Q: The target is an MGMT family protein from Terriglobia, possibly a single domain of it, and the binder is a 71-residue minibinder.

Target sequence: MTLPQAIARVIRTIPHGKVSTYGAIARAAGSPGAARQVVATLRKTPGLPWHRVLGAGGSIRLPGESGLEQRFRLEQEGVRFRGRRVDMAEFEHSFSARRKAARPPVKKAQVRKKSDR

Starting design: MSYEEQLRAAARAAAKMTLEDLAKIIYEVMAEMDRRGTRLSRGLWEVYKEAFAKSLAERMRRNGRGDEFRQ

The predicted pose of the binder on its target:
Amino acid sequence: MTLPQAIARVIRTIPHGKVSTYGAIARAAGSPGAARQVVATLRKTPGLPWHRVLGAGGSIRLPGESGLEQRFRLEQEGVRFRGRRVDMAEFEHSFSARRKAARPPVKKAQVRKKSDR
Amino acid sequence: MSYEEQLRAAARAAAKMTLEDLAKIIYEVMAEMDRRGTRLSRGLWEVYKEAFAKSLAERMRRNGRGDEFRQ
């Protein structure tokens, strides 16, 4: 699985009425620090719930009309804002902490995406 | 002009605006709310936000493509 595919998969898991951040999605996709790849994936992949993805602290990063559309879509899903930021304590989605990496620690770990059946 | 008349006039104007125009005026009202948080600025916020929501919902119903816009 490529990094963009992993990112898209993570984004698709964000439930209605919940949100996440670019950084949290990158971490959940196995690439901490890859927030720019999350942005790129959102731009290139139609059908993702892009409105559920926010900047740090629950900030809307999209400018102009797109930013207002994001706020509206979130409010329609029941997400509340405190000022210009989402109430992340209530609405931030927690991804599963369990990774599908190796079993017990191995000195020579190879992370390889297994086939999905 | 009374508070209620100002809101009604804003609602009539907003019904004729594009999403782009609504976004511009909404950001102006938000800036005014940050500065002076008046009853009028809050009322205008609600009026323009409602108009934006209606126009957006109609666009989404018409083509189903509102989910395609990204950063």

How does this design sit on the target?

A: Every structure and outcome here is computed, so the verdicts rest on predicted interfaces rather than measured affinities. The binder's second and third helices lie against the target helix that includes E65 through E75.

From the second helix, binder L19 and A23 touch target E65, binder I26 and Y27 meet target L68, and binder M30 and D34 reach target R84. From the third, binder W45, F52, A53 and L56 line the same target helix, while binder K49 and R59 form salt bridges with its glutamates. The binder's tail extends toward target Y22, V39, R43, W50, L62 and R73.

Each step is compared with the reference, meaning the best design so far.

Q: What happens with R70->P, in the binder's tail?

A: The arginine rests against target W50. With proline, the modelled interface improves, and this design becomes the reference. P70 keeps that contact and adds target L62 and S66, while binder F69 also settles against target L62. The rigid ring probably steadies the tail on this largely nonpolar patch.

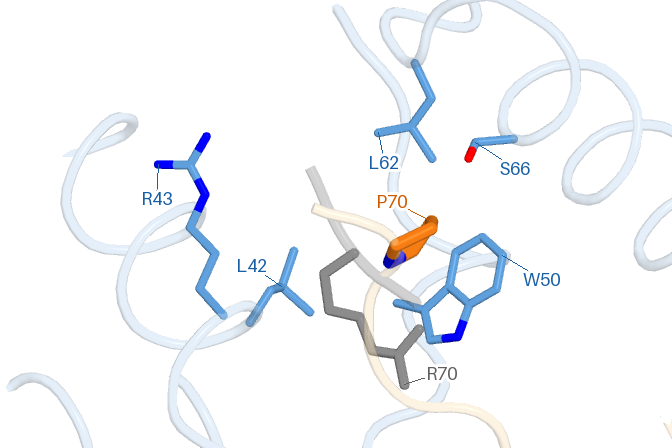
R70->P is shown with the old side chain in gray, the new one in orange, and target L42, R43, W50, L62 and S66 in blue. Each close-up shows one of several predicted models, with close polar atoms joined by dashes; some don't hold up in repeat predictions, and the text doesn't count them.

Q: How about M60->Y, on the third helix?

A: The methionine only grazes target R73. The substitution is predicted to be very harmful, so the reference stands. No reliable bound arrangement emerges, and the slight original contact does not explain so large a setback.

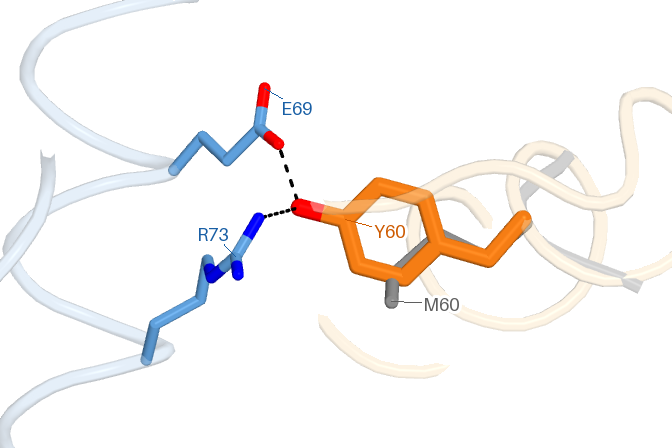
M60->Y is shown with target E69 and R73.

Q: What does reversing a tail charge with D67->K do?

A: In the current reference, the aspartate just brushes target W50 and R73. Lysine is predicted to be harmless but no better, and is not kept. Backbone hydrogen bonds link it to target W50, E69 and R73, and it forms a salt bridge with target E65. Binder P70 loses touch with target W50, however, which may offset those gains.

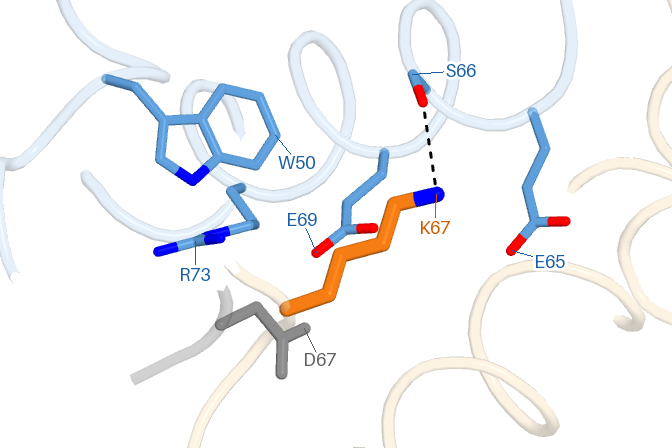
D67->K appears among target W50, E65, S66, E69 and R73.

Q: And F52->V, on the third helix?

A: The phenylalanine sits against target E65, L68 and F72. Valine comes out far behind in the prediction and is dropped. The binder cannot be placed with confidence, so there are no new contacts to read. A small, branched side chain plausibly cannot fill the space the flat ring occupies.

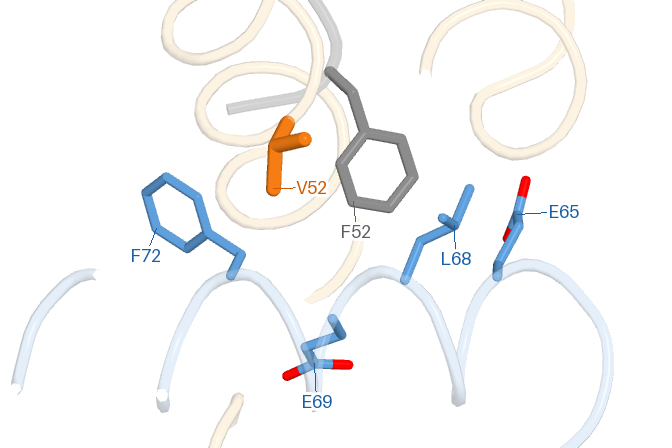
F52->V is drawn beside target E65, L68, E69 and F72.

Q: What comes of M30->D, on the second helix?

A: The methionine lies along target R84, a loop residue. The modelled interface deteriorates, and binder M30 stays. The aspartate does form a salt bridge with that arginine, but the pairing may not repay the loss of nonpolar packing. Aspartate is also a poorer helix former.

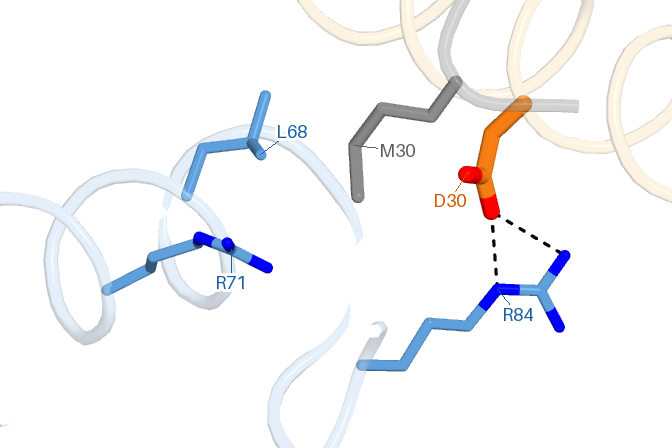
M30->D is shown with target L68, R71 and R84.

Q: How does K49->N fare on the third helix?

A: The lysine leans on target F72 and makes a salt bridge with target E75. Asparagine is predicted to be severely damaging and is not carried forward. There is no trustworthy pose to inspect, though a short polar side chain with little taste for helices may be a poor fit here.

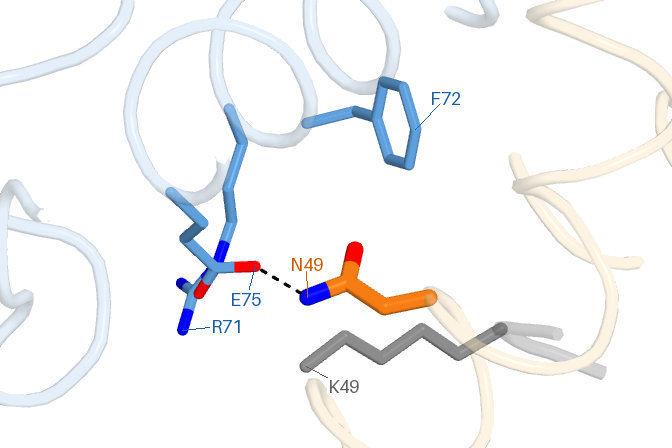
K49->N appears with target R71, F72 and E75.

Q: What about R59->K, further along that helix?

A: The arginine forms salt bridges with target E65 and E69. With lysine the modelled interface deteriorates sharply, so binder R59 remains. The prediction settles on no dependable placement. Positive charge alone seems insufficient, perhaps because arginine's longer reach and broad, flat tip engage the glutamates in a way lysine cannot.

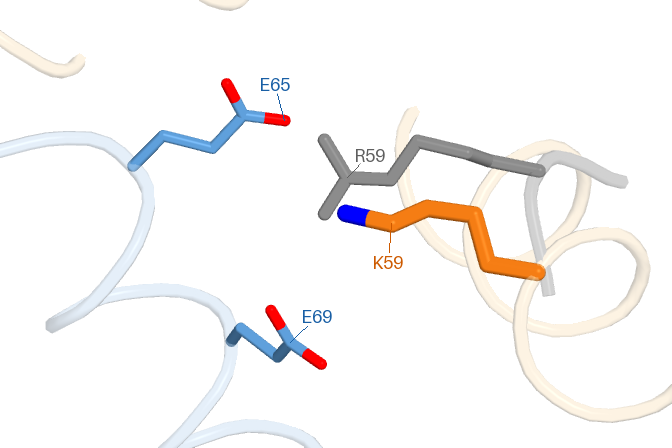
R59->K is drawn with target E65 and E69.

Q: On the second helix, what follows from Y27->D?

A: The tyrosine covers target G64 and L68 and hydrogen-bonds to the backbone of that glycine. The substitution is predicted to be harmful and is set aside. Aspartate gives up those contacts and only skims target R84, although binder A23 now touches target G64. Losing both the ring and its hydrogen bond is the likely cost.

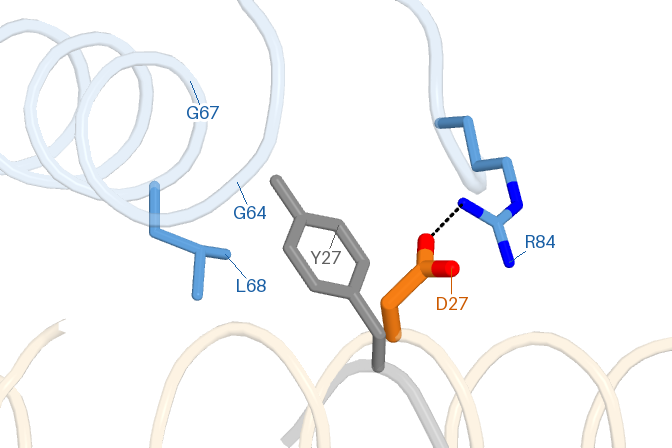
Y27->D is shown near target G64, G67, L68 and R84.

Q: Back at binder position 49, what does K49->M do?

A: The lysine, as before, contacts target F72 and pairs with target E75. Methionine is predicted to be tolerated, leaving things about level, and the reference keeps lysine. The new side chain makes only glancing contact with target L68. The salt bridge therefore looks dispensable, and the contrast with asparagine suggests that a long, helix-friendly side chain matters more than charge.

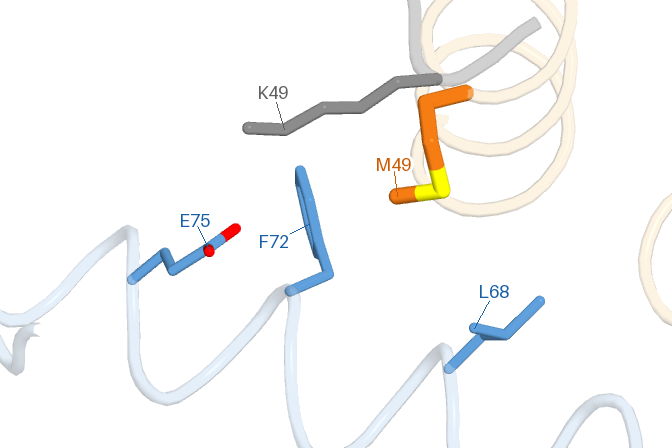
K49->M appears beside target L68, F72 and E75.

Q: And A23->T, on the second helix?

A: The alanine touches target E65. Threonine comes out ahead in the prediction and joins P70 in the new reference. It holds on to target E65 and also reaches target G64 and L68, so its modest extra bulk probably fills room that alanine leaves empty.

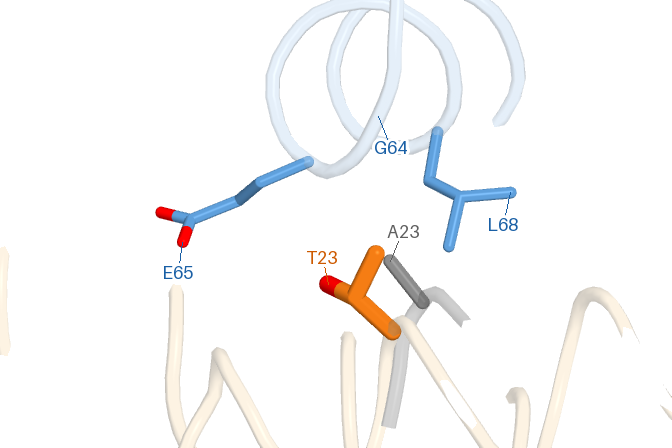
A23->T is drawn with target G64, E65 and L68.

Q: One turn along, how does Y27->H compare?

A: The tyrosine still lies over target G64 and L68, with its hydrogen bond to the glycine backbone. Histidine comes out behind in the prediction, so binder Y27 stays. The smaller ring touches the same residues but lacks the hydrogen bond. Since aspartate loses it too, that bond appears to be part of tyrosine's value.

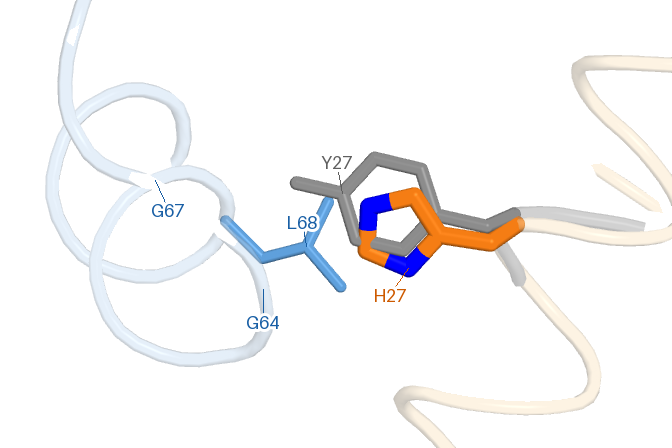
Y27->H is shown with target G64, G67 and L68.

Q: What is the effect of G66->Q, in the tail?

A: The glycine scarcely meets target W50 and R73. The modelled interface is essentially unchanged, and the reference stays as it is. Glutamine finds no consistent partner on the target, which suggests that a side chain here contributes little.

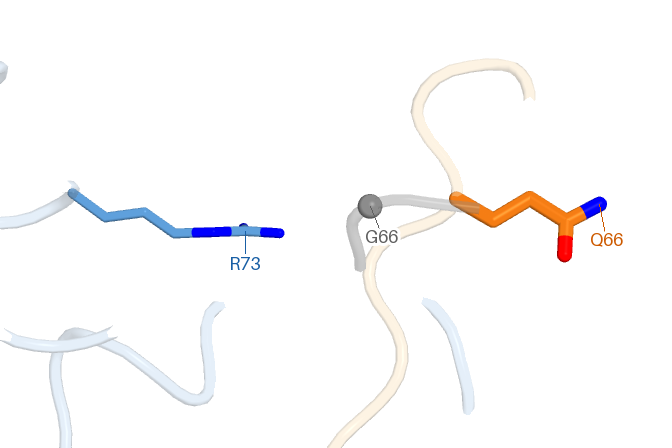
G66->Q appears with target R73.

Q: What does D67->K do now that the binder carries T23?

A: In this reference, the aspartate forms a salt bridge with target R73 and rests on target G47, with a hydrogen bond between their backbones. Lysine is again predicted to be tolerated without benefit, and is not adopted. It touches target E69 and has backbone hydrogen bonds with target W50 and R73, while binder E68 bonds to the backbone of target G47. The tail seems able to trade one set of contacts for another of similar worth.

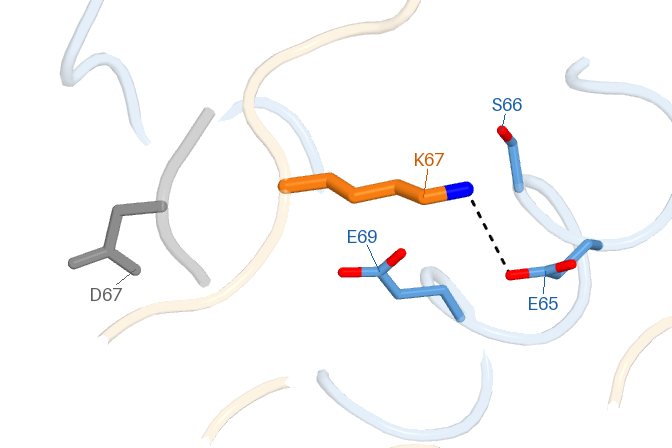
D67->K is shown with target E65, S66 and E69, with the old binder laid onto the new pose.

Q: How about L19->F, on the second helix?

A: The leucine sits against target E65. Phenylalanine is predicted to be damaging, and leucine is retained. The ring keeps that contact, and binder A53 gains one with target F72. However, binder K49 and F52 both lose target F72, and binder F52 also loses target E65. The extra bulk may shift the binder enough to loosen its central packing.

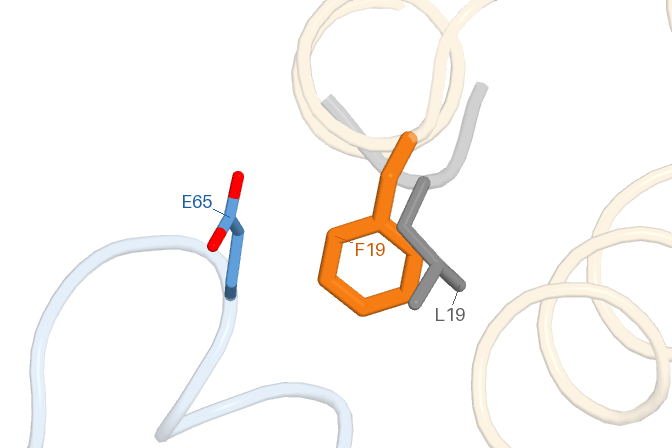
L19->F is drawn beside target E65.

Q: What happens when F52->Y adds a hydroxyl?

A: The phenylalanine is nestled among target E65, L68 and F72. The modelled interface deteriorates greatly, so the reference is unchanged. Tyrosine hydrogen-bonds to the backbone of target E65 and E69 and contacts target L68, E69 and F72. Meanwhile binder L19 loses target E65, and binder K49 comes close to the like charge of target R71. Accommodating a polar group here probably disturbs the surrounding fit.

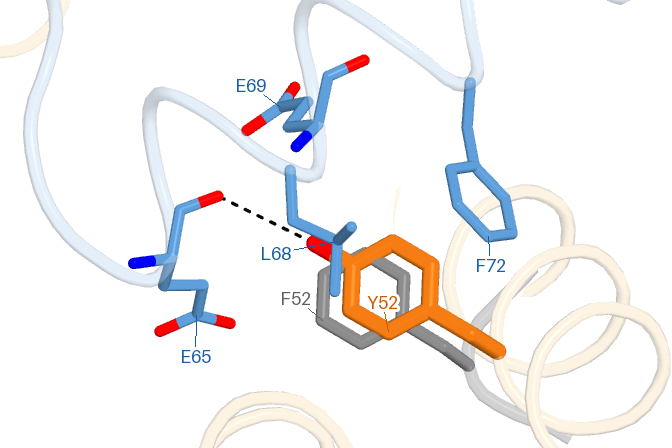
F52->Y appears among target E65, L68, E69 and F72.

Q: And F52->I at the same position?

A: This replaces the same ring against target E65, L68 and F72. Isoleucine is predicted to be very harmful and is discarded. As with valine, no convincing bound pose results. Taken together, the variants suggest that being hydrophobic is not enough, and that this site prefers a flat ring without a polar tip.

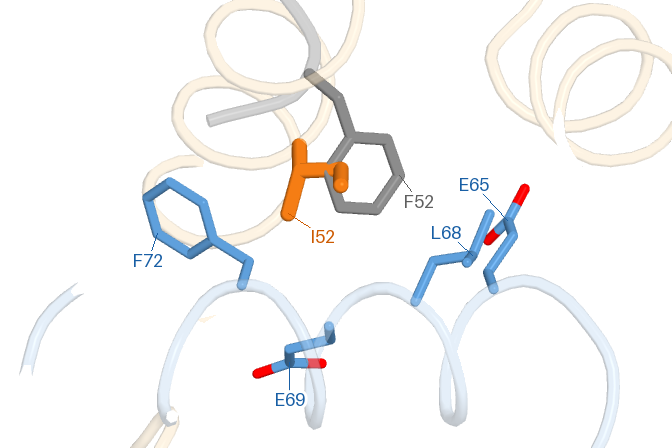
F52->I is shown with target E65, L68, E69 and F72.

Q: How does M60->Y fare on the current reference?

A: The methionine again makes only faint contact with target R73. This time the substitution is predicted to be advantageous, and Y60 enters the reference alongside T23 and P70. Tyrosine hydrogen-bonds to target E69, which may outweigh binder R65 drawing near the like-charged target R73.

The only sequence difference from the earlier M60->Y step is threonine at binder position 23. The contacts do not explain the reversal, but it warns that a verdict in one background need not hold in another.

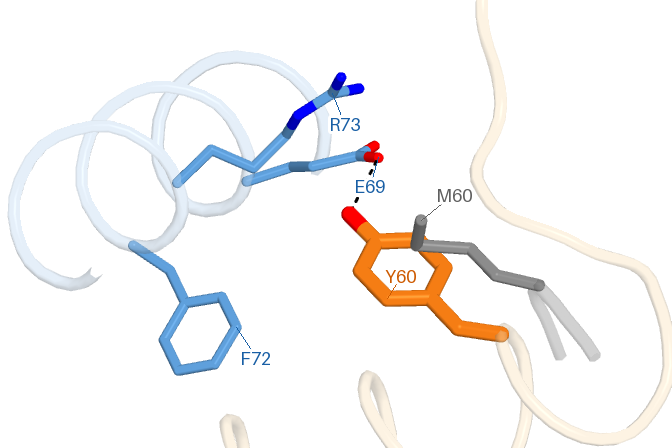
M60->Y is drawn with target E69, F72 and R73.

Q: What about W45->Y, on the third helix?

A: The tryptophan lies against target R71. With tyrosine the modelled interface improves greatly, making this the reference. Y45 hydrogen-bonds to target R71 and E75 and presses against target F72 and E75. Elsewhere, binder I26 reaches target F72, binder M30 reaches target R71, and binder Y60 rests on target E69. Binder R65 no longer crowds target R73, though binder D67 loses its backbone bond to target G47. The smaller ring probably lets the helices seat more closely while its hydroxyl finds polar partners.

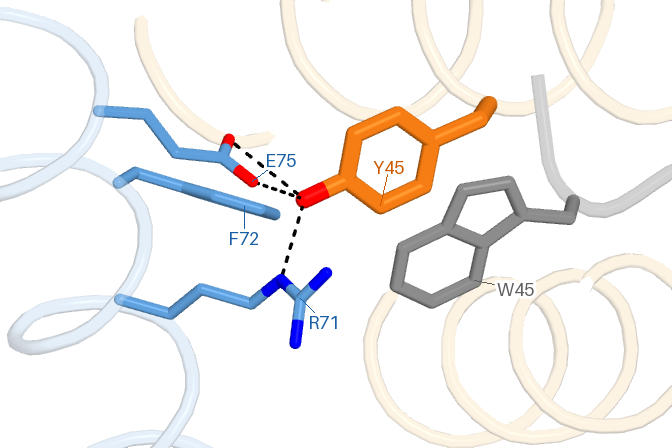
W45->Y appears beside target R71, F72 and E75.

Q: And what does Y60->R do?

A: The tyrosine touches target E69 and hydrogen-bonds to it. Arginine comes out about level in the prediction, so binder Y60 stays. It forms a salt bridge with target E69 but also sits near target R73, and the attraction and repulsion may roughly cancel.

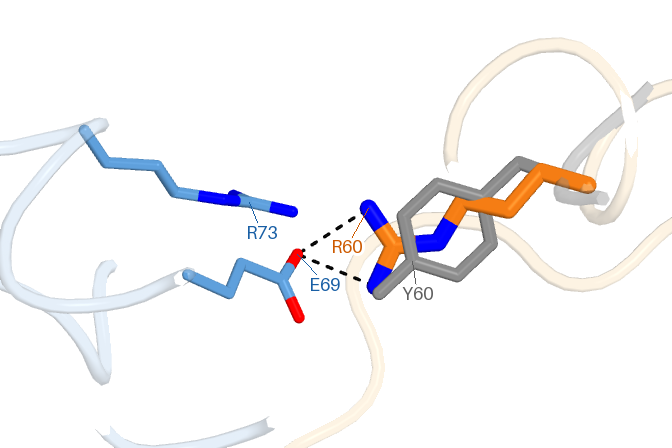
Y60->R is shown with target E69 and R73.

Q: Which design is best overall?

A: It is the one carrying A23->T + W45->Y + M60->Y + R70->P. It comes out far ahead of the starting design in the prediction, and its interface is modelled with confidence.

Final design: MSYEEQLRAAARAAAKMTLEDLTKIIYEVMAEMDRRGTRLSRGLYEVYKEAFAKSLAERYRRNGRGDEFPQ

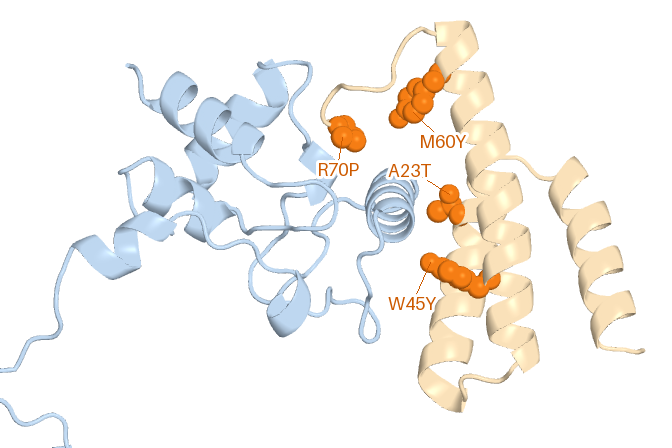
The whole final complex is shown with the target in pale blue, the binder in pale orange, and the side chains that differ from the start as orange spheres.

Q: What does this target want from a binder?

A: The predictions favor close nonpolar packing around target L68 and F72, bordered by well-placed polar groups. Binder F52 is central, supported by binder I26. Tyrosine suits the borders, where it can both pack and hydrogen-bond: binder Y27 bonds to the backbone of target G64, and binder Y45 to target R71 and E75. Binder Y60 does likewise with target E69, although its benefit depends on the background and arginine serves about as well.

They also favor arginine at binder position 59, facing target E65, along with leucine at binder position 19, threonine at 23, methionine at 30 and a long side chain such as lysine or methionine at 49. In the tail, binder P70 and F69 cover target W50 and L62, while binder positions 66 and 67 accept the substitutions tried.

On the binder, the predictions argue against valine, isoleucine or tyrosine at 52, lysine at 59, asparagine at 49, aspartate at 27 or 30, histidine at 27 and phenylalanine at 19. An added salt bridge or hydrogen bond is no guarantee of a gain, and seems to help most when the packing around it is preserved.